A phenylalanine on a strand of the target, a MoaD/ThiS family protein from Methanosarcinaceae, offers its ring to several side chains of a nanobody at once. Nearby lie a second phenylalanine, a methionine and loops bearing a proline and an arginine. All structures and outcomes described here are computed, and none comes from an assay.

Target: MKIRIRTFAKVKDILGADSFLECQEGTSMKELLKALRERAGKSEDQLFSRDGDLHSNLVLMMNGARIYEEDIDSLILAEGDEITLFSPVSGG

Starting nanobody: QVQLVESGGGLVQPRGSLRLSCAASGFTSPGWMVSWYRQAPGKEREMVSTILIGDGDINYSDSVKGRFTISRDNAKNTVYLHMNSLKPEDTAVYYCNAVSRDVNPWGQGTQVTVSS

Predicted structure:
Amino acid sequence: MKIRIRTFAKVKDILGADSFLECQEGTSMKELLKALRERAGKSEDQLFSRDGDLHSNLVLMMNGARIYEEDIDSLILAEGDEITLFSPVSGG
Amino acid sequence: QVQLVESGGGLVQPRGSLRLSCAASGFTSPGWMVSWYRQAPGKEREMVSTILIGDGDINYSDSVKGRFTISRDNAKNTVYLHMNSLKPEDTAVYYCNAVSRDVNPWGQGTQVTVSS
């Protein structure tokens, strides 16, 4: 299945502005975030803590709804889901 | 707390134009993402356009690219959606959404109807 990934500002420089992730049906949000961490490569520390969690200053959304850290473990993705990731604080 | 009020919806003929406004009662500093979403009867809500306040980074859905323009008036804390070349499939309730680290308010929506 395909998941659309849209990013803005600094995150765009790391993950690309608009792309797709191909994954297996039943992929979790946690597994998707792990794939994004791998895509970030050497820049992963800008987006993820050493434990693999998104930094708390990042905003994660799915289909227009804000996703909070406590909900990540329970979410399963579906075909055509749209993920948005950005930092609300502009560096200037 | 931040409240969003949409306005500018209405009935318009095909190929017509309309400007939607999203006014913030307590709109704040850079770092907010402000988006327009729409929901047609029987369909899921979909993103139309997004602007990141401060940075000015903008995105459009493929269905509206080239026809719609999102902009911001810094003096009025208002985000606009300029809709041109309107089509019947643009008929929907349009919602303003804003997101920051702490809050994710939604407006109540404004109806746009493109007559056949």
């Amino acid at each position: 299945m395909k998941i659309r990934i849209r990013t803005f500002a600094k995150v765009k420089d790391i993950l690309g502005a608009d792309s797709f992730l191909e994954c297996q049906e039943g992929t979790s949000m946690k597994e998707l975030l792990k794939a994004l961490r791998e895509r970030a490569g050497k820049s992963e520390d800008q987006l993820f803590s050493r434990d693999g969690d998104l930094h708390s200053n990042l905003v994660l959304m799915m289909n227009g709804a804000r996703i909070y850290e406590e909900d990540i473990d329970s979410l399963i993705l579906a075909e055509g889901d749209e993920i948005t990731l950005f930092s609300p604080v502009s560096g200037g | 707390q931040v409240q969003l009020v949409e306005s500018g919806g209405g009935l318009v003929q095909p190929r017509g134009s309309l400007r939607l406004s999203c006014a913030a009662s307590g709109f704040t500093s850079p770092g907010w993402m402000v988006s327009w979403y729409r929901q047609a009867p029987g369909k899921e809500r979909e993103m139309v356009s997004t602007i990141l306040i401060g940075d000015g980074d903008i995105n459009y859905s493929d269905s509206v690219k080239g026809r719609f323009t999102i902009s911001r008036d810094n003096a009025k804390n208002t985000v606009y959606l300029h809709m041109n070349s309107l089509k019947p499939e643009d008929t929907a309730v349009y919602y303003c959404n804003a997101v920051s680290r702490d809050v994710n308010p939604w407006g109540q929506g404004t109806q746009v109807t493109v007559s056949s």

Numbering is sequential along each chain and follows no antibody scheme. Every swap is in the binder, and each design is compared with its parent, the best design so far.

## Design 1: D55H/D57F/R101Q

In CDR2, D55 grazes target A9, while D57 lies against target F8, hydrogen-bonds to the A9 backbone and forms a salt bridge with K12. R101, in CDR3, touches target P88 and makes a backbone hydrogen bond with R66. The swaps bring a large predicted loss, with no reliable pose. Phenylalanine cannot make the polar bonds of D57, but any of the swaps could be responsible.

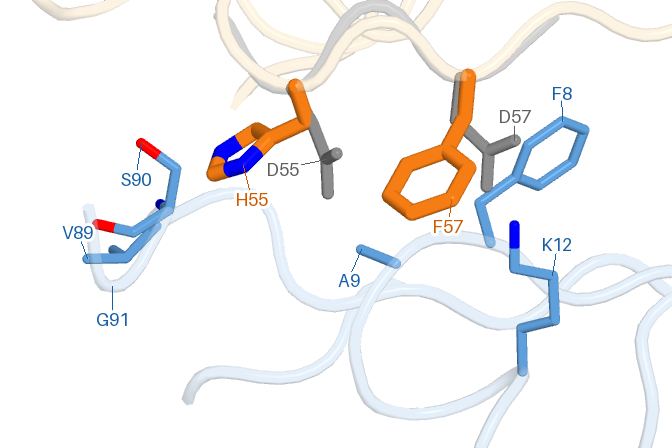
D57F and D55H overlaid on the parent's pose near target F8, A9 and K12, with old side chains gray, new ones orange and target residues blue. The close-ups each come from a single predicted structure, whose polar contacts are dashed; the text counts only contacts that most of the models share.

## Design 2: M33W/S100E

M33, in CDR1, rests on target F8, T84 and F86, while S100 in CDR3 only brushes target V59, R66 and P88. Predicted binding is much weaker, and the placement is uncertain. A rigid indole may be too bulky where flexible methionine fits, although the glutamate could also contribute.

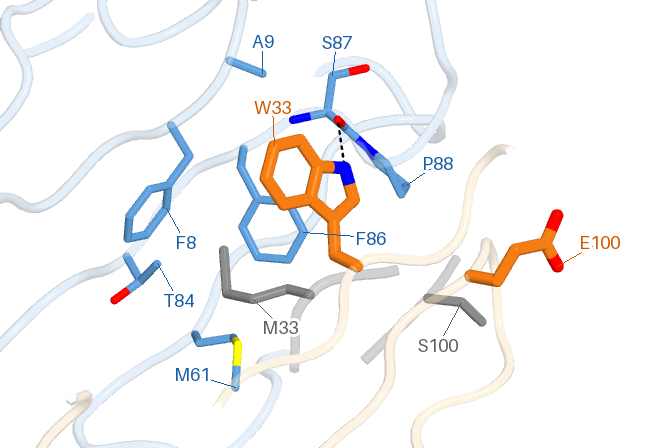
M33W and S100E with target F8, T84, F86 and P88.

## Design 3: L52G/D102S

CDR2's L52 sits against target F8, A9 and F86, whereas D102 in CDR3 hardly reaches target Y68. This pair is predicted to be strongly deleterious, and no dependable complex emerges. Removing the leucine side chain from between the aromatic rings is the likelier cause.

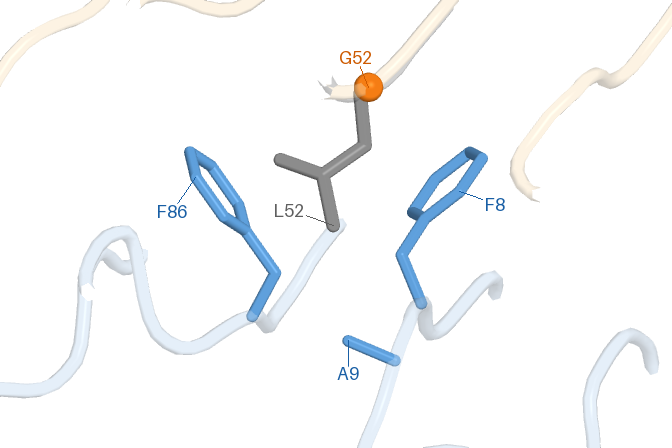
L52G overlaid on the parent's pose beside target F8, A9 and F86.

## Design 4: D57Y/V99P

D57 engages target F8, A9 and K12, and V99 in CDR3 leans on target M61 and F86. The design is a far poorer predicted binder, without a settled pose. Tyrosine brings bulk and removes a charge, while proline constrains the backbone, and their effects cannot be separated.

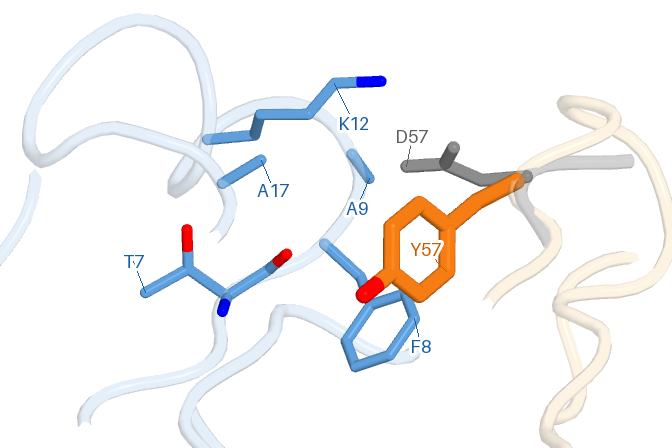
D57Y overlaid on the parent's pose near target F8, A9 and K12.

## Design 5: P30M/D57L/S100T

P30 in CDR1 skims target P88, S100 lightly touches target V59, R66 and P88, and D57 holds its bonds to target A9 and K12. The combination is predicted to be neutral, and the parent stays.

L57 rests on target A9, T100 grazes R66, and M30 finds no steady partner. Binder W32 gains packing on target V59, F86 and P88, while binder D62 loses its salt bridge to R4, M33 leaves T84 and V99 leaves F86. The polar bonds of D57 thus appear dispensable here, perhaps offset by the tryptophan's packing.

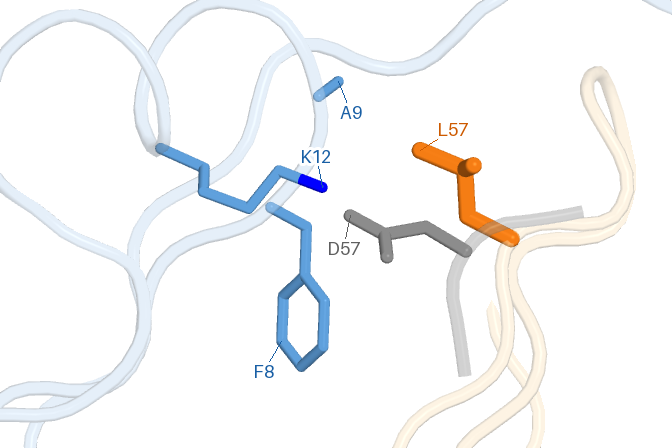
D57L beside target F8, A9 and K12.

## Design 6: M33Q/R101E

M33 covers target F8, T84 and F86, and R101 meets target R66 and P88. The result is a predicted gain, and this design becomes the parent.

Q33 retains only target F86, E101 keeps the backbone bond with R66, and binder W32 settles onto target V59, R66 and F86. Replacing a positive charge with a negative one near the target's arginine may help, although no salt bridge appears and neither swap is tested alone.

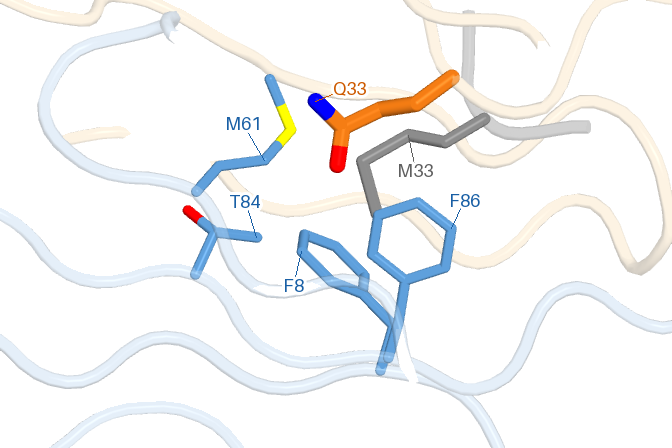
M33Q with target F8, M61, T84 and F86.

## Design 7: G31V

G31 in CDR1, whose backbone bonded to target P88 in the starting design, has no steady contact in this parent. The swap is expected to reduce affinity sharply, and it leaves no trustworthy pose. The contacts do not explain why.

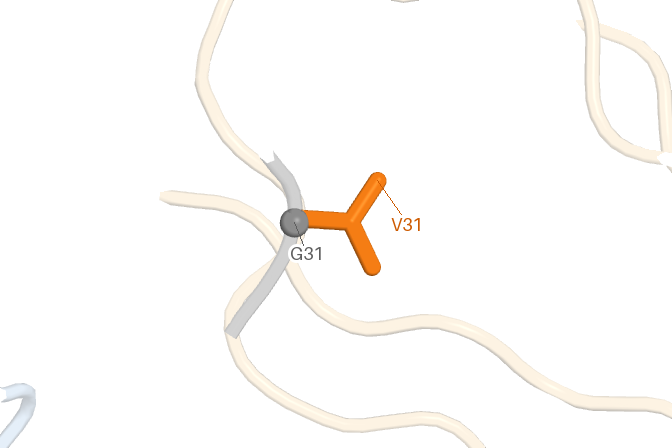
G31V overlaid on the parent's pose, with no target residue close enough to draw.

## Design 8: W32L/L52I

W32 in CDR1 spreads across target V59, R66, F86 and P88, and L52 touches target F8 and F86. Predicted binding is far weaker, with the orientation unresolved. Both replacements are hydrophobic, so shape probably matters: leucine covers less than an indole, and isoleucine branches closer to the backbone than leucine.

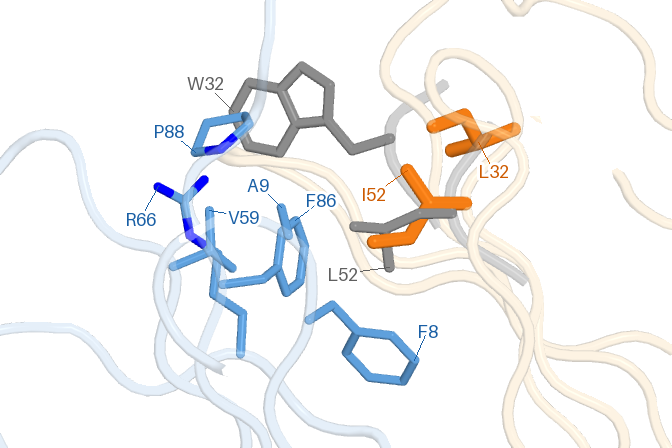
W32L and L52I overlaid on the parent's pose with target F8, V59, R66, F86 and P88.

## Design 9: Q33M/D55G/S100D

Q33 touches target F86, D55 lies at the fringe of target A9 and V89, and S100 grazes target R66. These swaps are predicted to be beneficial and pass into the new parent, alongside E101.

The restored M33 again spans target F8, T84 and F86, and framework Y37 gains a hydrogen bond to target E82. G55 and D100 remain peripheral. Fuller packing and more negative charge near target R66 are plausible reasons, though neither is isolated.

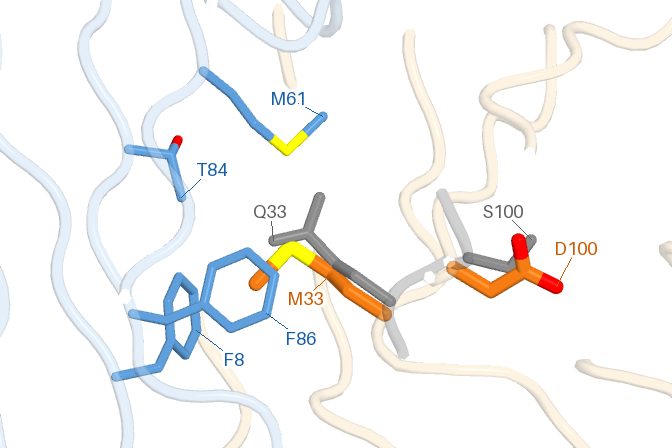
Q33M and S100D with target F8, M61, T84 and F86.

## Design 10: W32L/L52I/V99I

W32 covers the patch around target P88, L52 meets target F8, A9 and F86, and V99 touches target M61 and R66. A large predicted loss follows, and no pose is convincing. The pair shared with design 8 could account for it, so little is learned about I99.

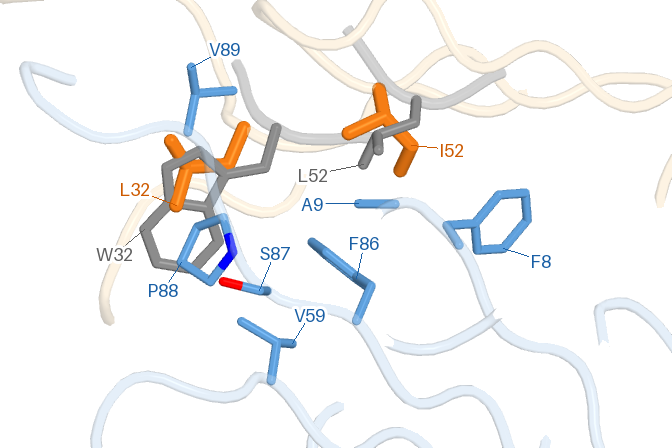
L52I and W32L with target F8, A9, V59, F86 and P88.

## Design 11: L52M/N104V

L52 nestles against target F8, A9 and F86, while N104 in CDR3 hydrogen-bonds to the backbone of target G64 and R66. The pair is expected to reduce affinity greatly, and the binder is not reliably placed. Valine has no side-chain amide for those bonds, and methionine may fit the leucine's space poorly.

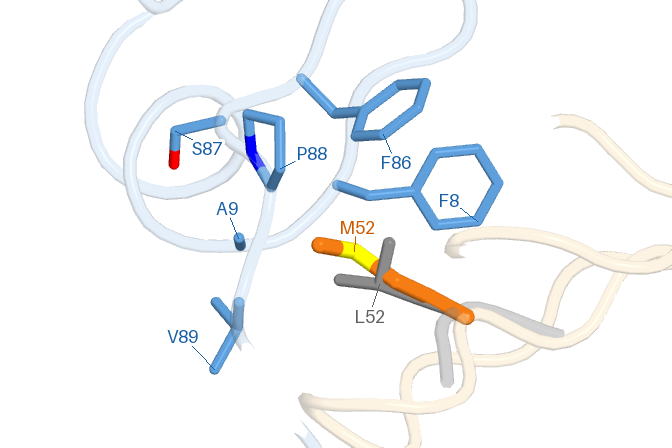
L52M beside target F8, A9, F86 and V89.

## Design 12: W32L/L52I/G55D

W32 lies on target V59, R66, F86 and P88, L52 on F8, A9 and F86, and G55 just reaches V89. This is a much poorer predicted binder.

L32 keeps target F86 and P88 but releases V59 and R66, I52 loses A9, and D55 rests on V89. Binder M33 shifts from target F8 and T84 toward M61, and binder Y37 leaves N63. The altered shapes seem to unsettle neighbouring packing as well as their own.

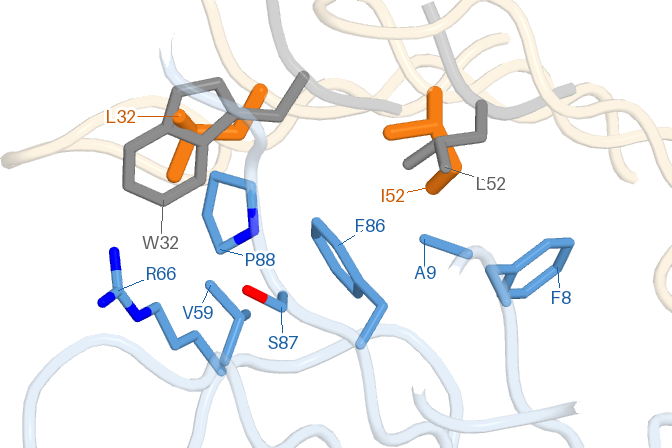
W32L and L52I with target F8, A9, V59, R66, F86 and P88.

## Design 13: W32D/G55D/N104G

W32 covers target V59, R66, F86 and P88, G55 skims V89, and N104 bonds to the backbone of G64 and R66. The set is predicted to be severely deleterious, yielding no credible complex. Aspartate probably suits the largely nonpolar patch poorly, and glycine removes the amide at the same time.

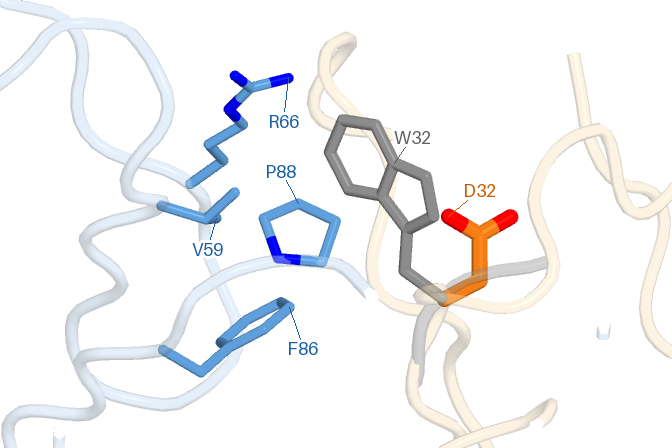
W32D overlaid on the parent's pose with target V59, R66, F86 and P88.

## Design 14: G55R/N104L

G55 sits at the edge of target V89, and N104 bonds to the target's G64 and R66 backbone. Predicted binding is again much weaker, with no firm pose. Leucine approximates asparagine's shape without its hydrogen bonding, while the arginine may be unwelcome near target K10 and K12.

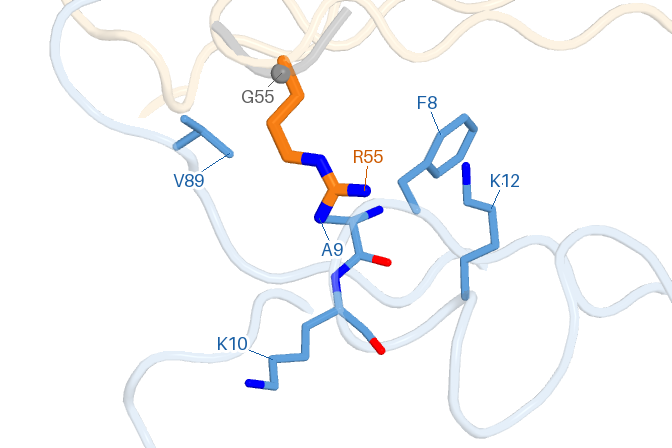
G55R overlaid on the parent's pose near target A9, K10, K12 and V89.

## Design 15: L52K

L52 fills the space beside target F8, A9 and F86. This single swap gives a large predicted loss and no dependable pose. The likely cost is putting a charged, flexible chain where a branched hydrocarbon fits against aromatic rings.

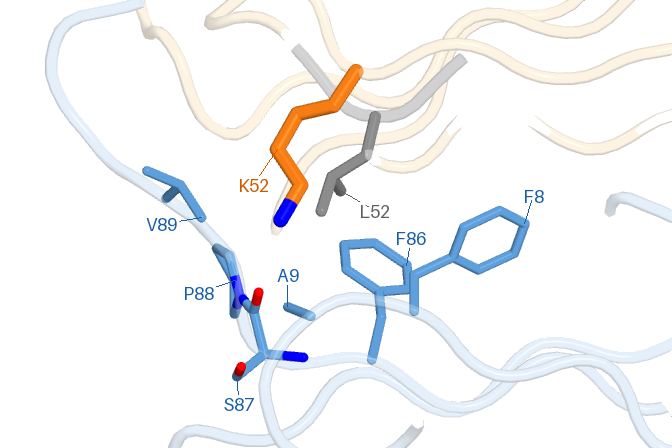
L52K overlaid on the parent's pose beside target F8, A9 and F86.

## Design 16: M33L/N97L

M33 touches target F8, T84 and F86, and N97 in CDR3 rests on target G64 and hydrogen-bonds to its backbone. The swaps are expected to reduce affinity substantially.

L33 keeps both target rings but misses T84, and L97 touches G64 without bonding to it. Binder N104 also loses its bonds to target G64 and R66, and binder Y37 leaves N63. N97 may help organize this polar network, though L33 could share the blame.

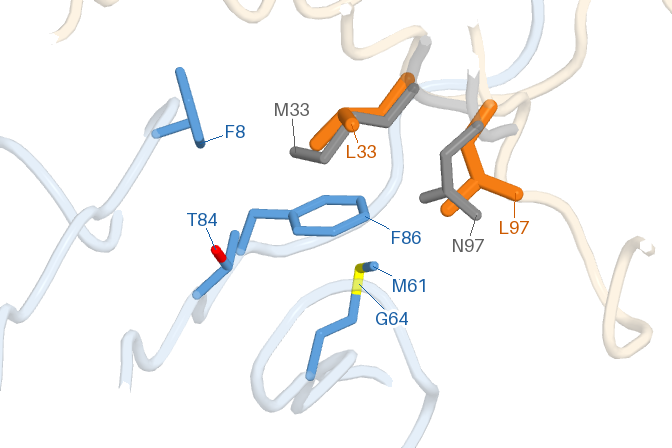
M33L and N97L with target F8, G64, T84 and F86.

## Design 17: G31V

G31 still has no steady target contact, but the parent now carries M33, G55 and D100. Here the swap is expected to enhance affinity, and it is carried forward.

V31 makes no steady contact either, so the interface does not explain the reversal from design 7. An indirect effect on CDR1, dependent on the surrounding sequence, is possible.

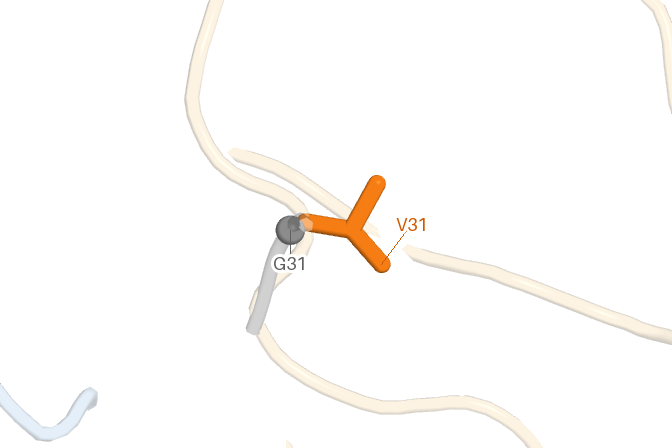
G31V, with no target residue close enough to draw.

## Design 18: L52G

In this parent, L52 reaches target V89 as well as F8, A9 and F86. Its removal is predicted to be strongly deleterious, leaving the pose undetermined. Tested alone, the swap supports the inference from design 3 that this space needs filling.

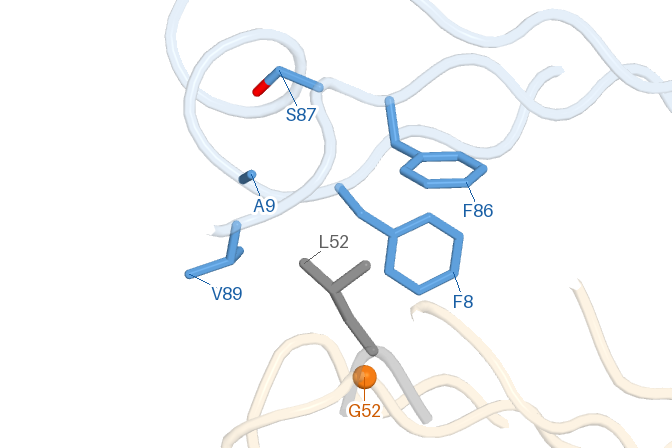
L52G overlaid on the parent's pose with target F8, A9, F86 and V89.

## Design 19: M33D/G54A/D100L

M33 rests on target F8, T84 and F86, G54 in CDR2 brushes target V89, and D100 grazes target R66. The outcome is a large predicted loss, without a reliable complex. A charge against the aromatic rings is probably costlier than the neutral glutamine of design 6, though the other swaps may contribute.

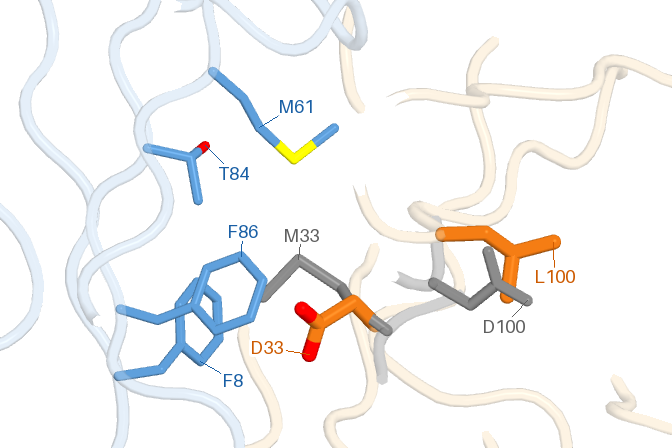
M33D and D100L with target F8, M61, T84 and F86.

## What the target asks of a binder

The best design is design 17, which differs from the start by G31V/D55G/S100D/R101E. It is a far better predicted binder, with a confidently modelled interface.

Final nanobody: QVQLVESGGGLVQPRGSLRLSCAASGFTSPVWMVSWYRQAPGKEREMVSTILIGGGDINYSDSVKGRFTISRDNAKNTVYLHMNSLKPEDTAVYYCNAVDEDVNPWGQGTQVTVSS

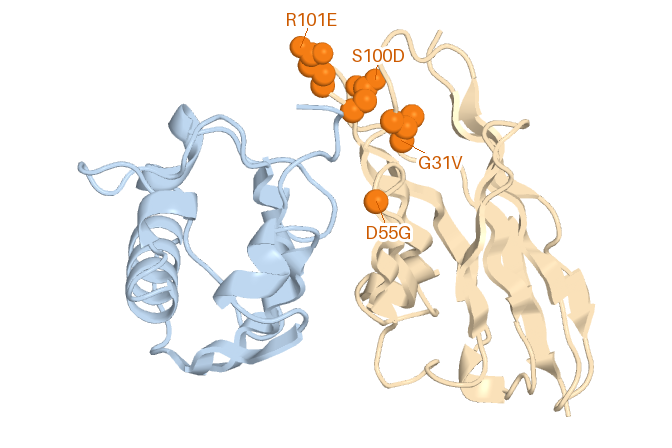
The final complex, with the target pale blue, the binder pale orange and side chains that differ from the start as orange spheres.

The predictions favor close hydrophobic packing around target F8 and F86. Leucine at binder position 52 has the clearest support, since glycine and lysine each bring large predicted losses alone. Tryptophan at 32 covers target V59, R66, F86 and P88, and methionine at 33 spans F8, T84 and F86, though glutamine appears in one improved design. Binder T50 and V99 add packing on target F8 and M61, respectively.

Around this core, the predictions favor amides at binder 97 and 104 for the target's G64 and R66 backbone, although these are only changed in combination. Binder N59 bonds to target R6 and D18 but is untested, and D57 pairs with target K12 but can give way to leucine in one setting. Acidic residues at binder 100 and 101 and glycine at 55 accompany predicted gains, while the benefit of V31 depends on the parent.

The changes to avoid, on these predictions, are shrinking or charging binder 32 and 52, placing an indole or a charge at 33, and removing the amides at 97 and 104. Even swaps that preserve hydrophobicity deserve caution, because this surface appears to select for shape as well.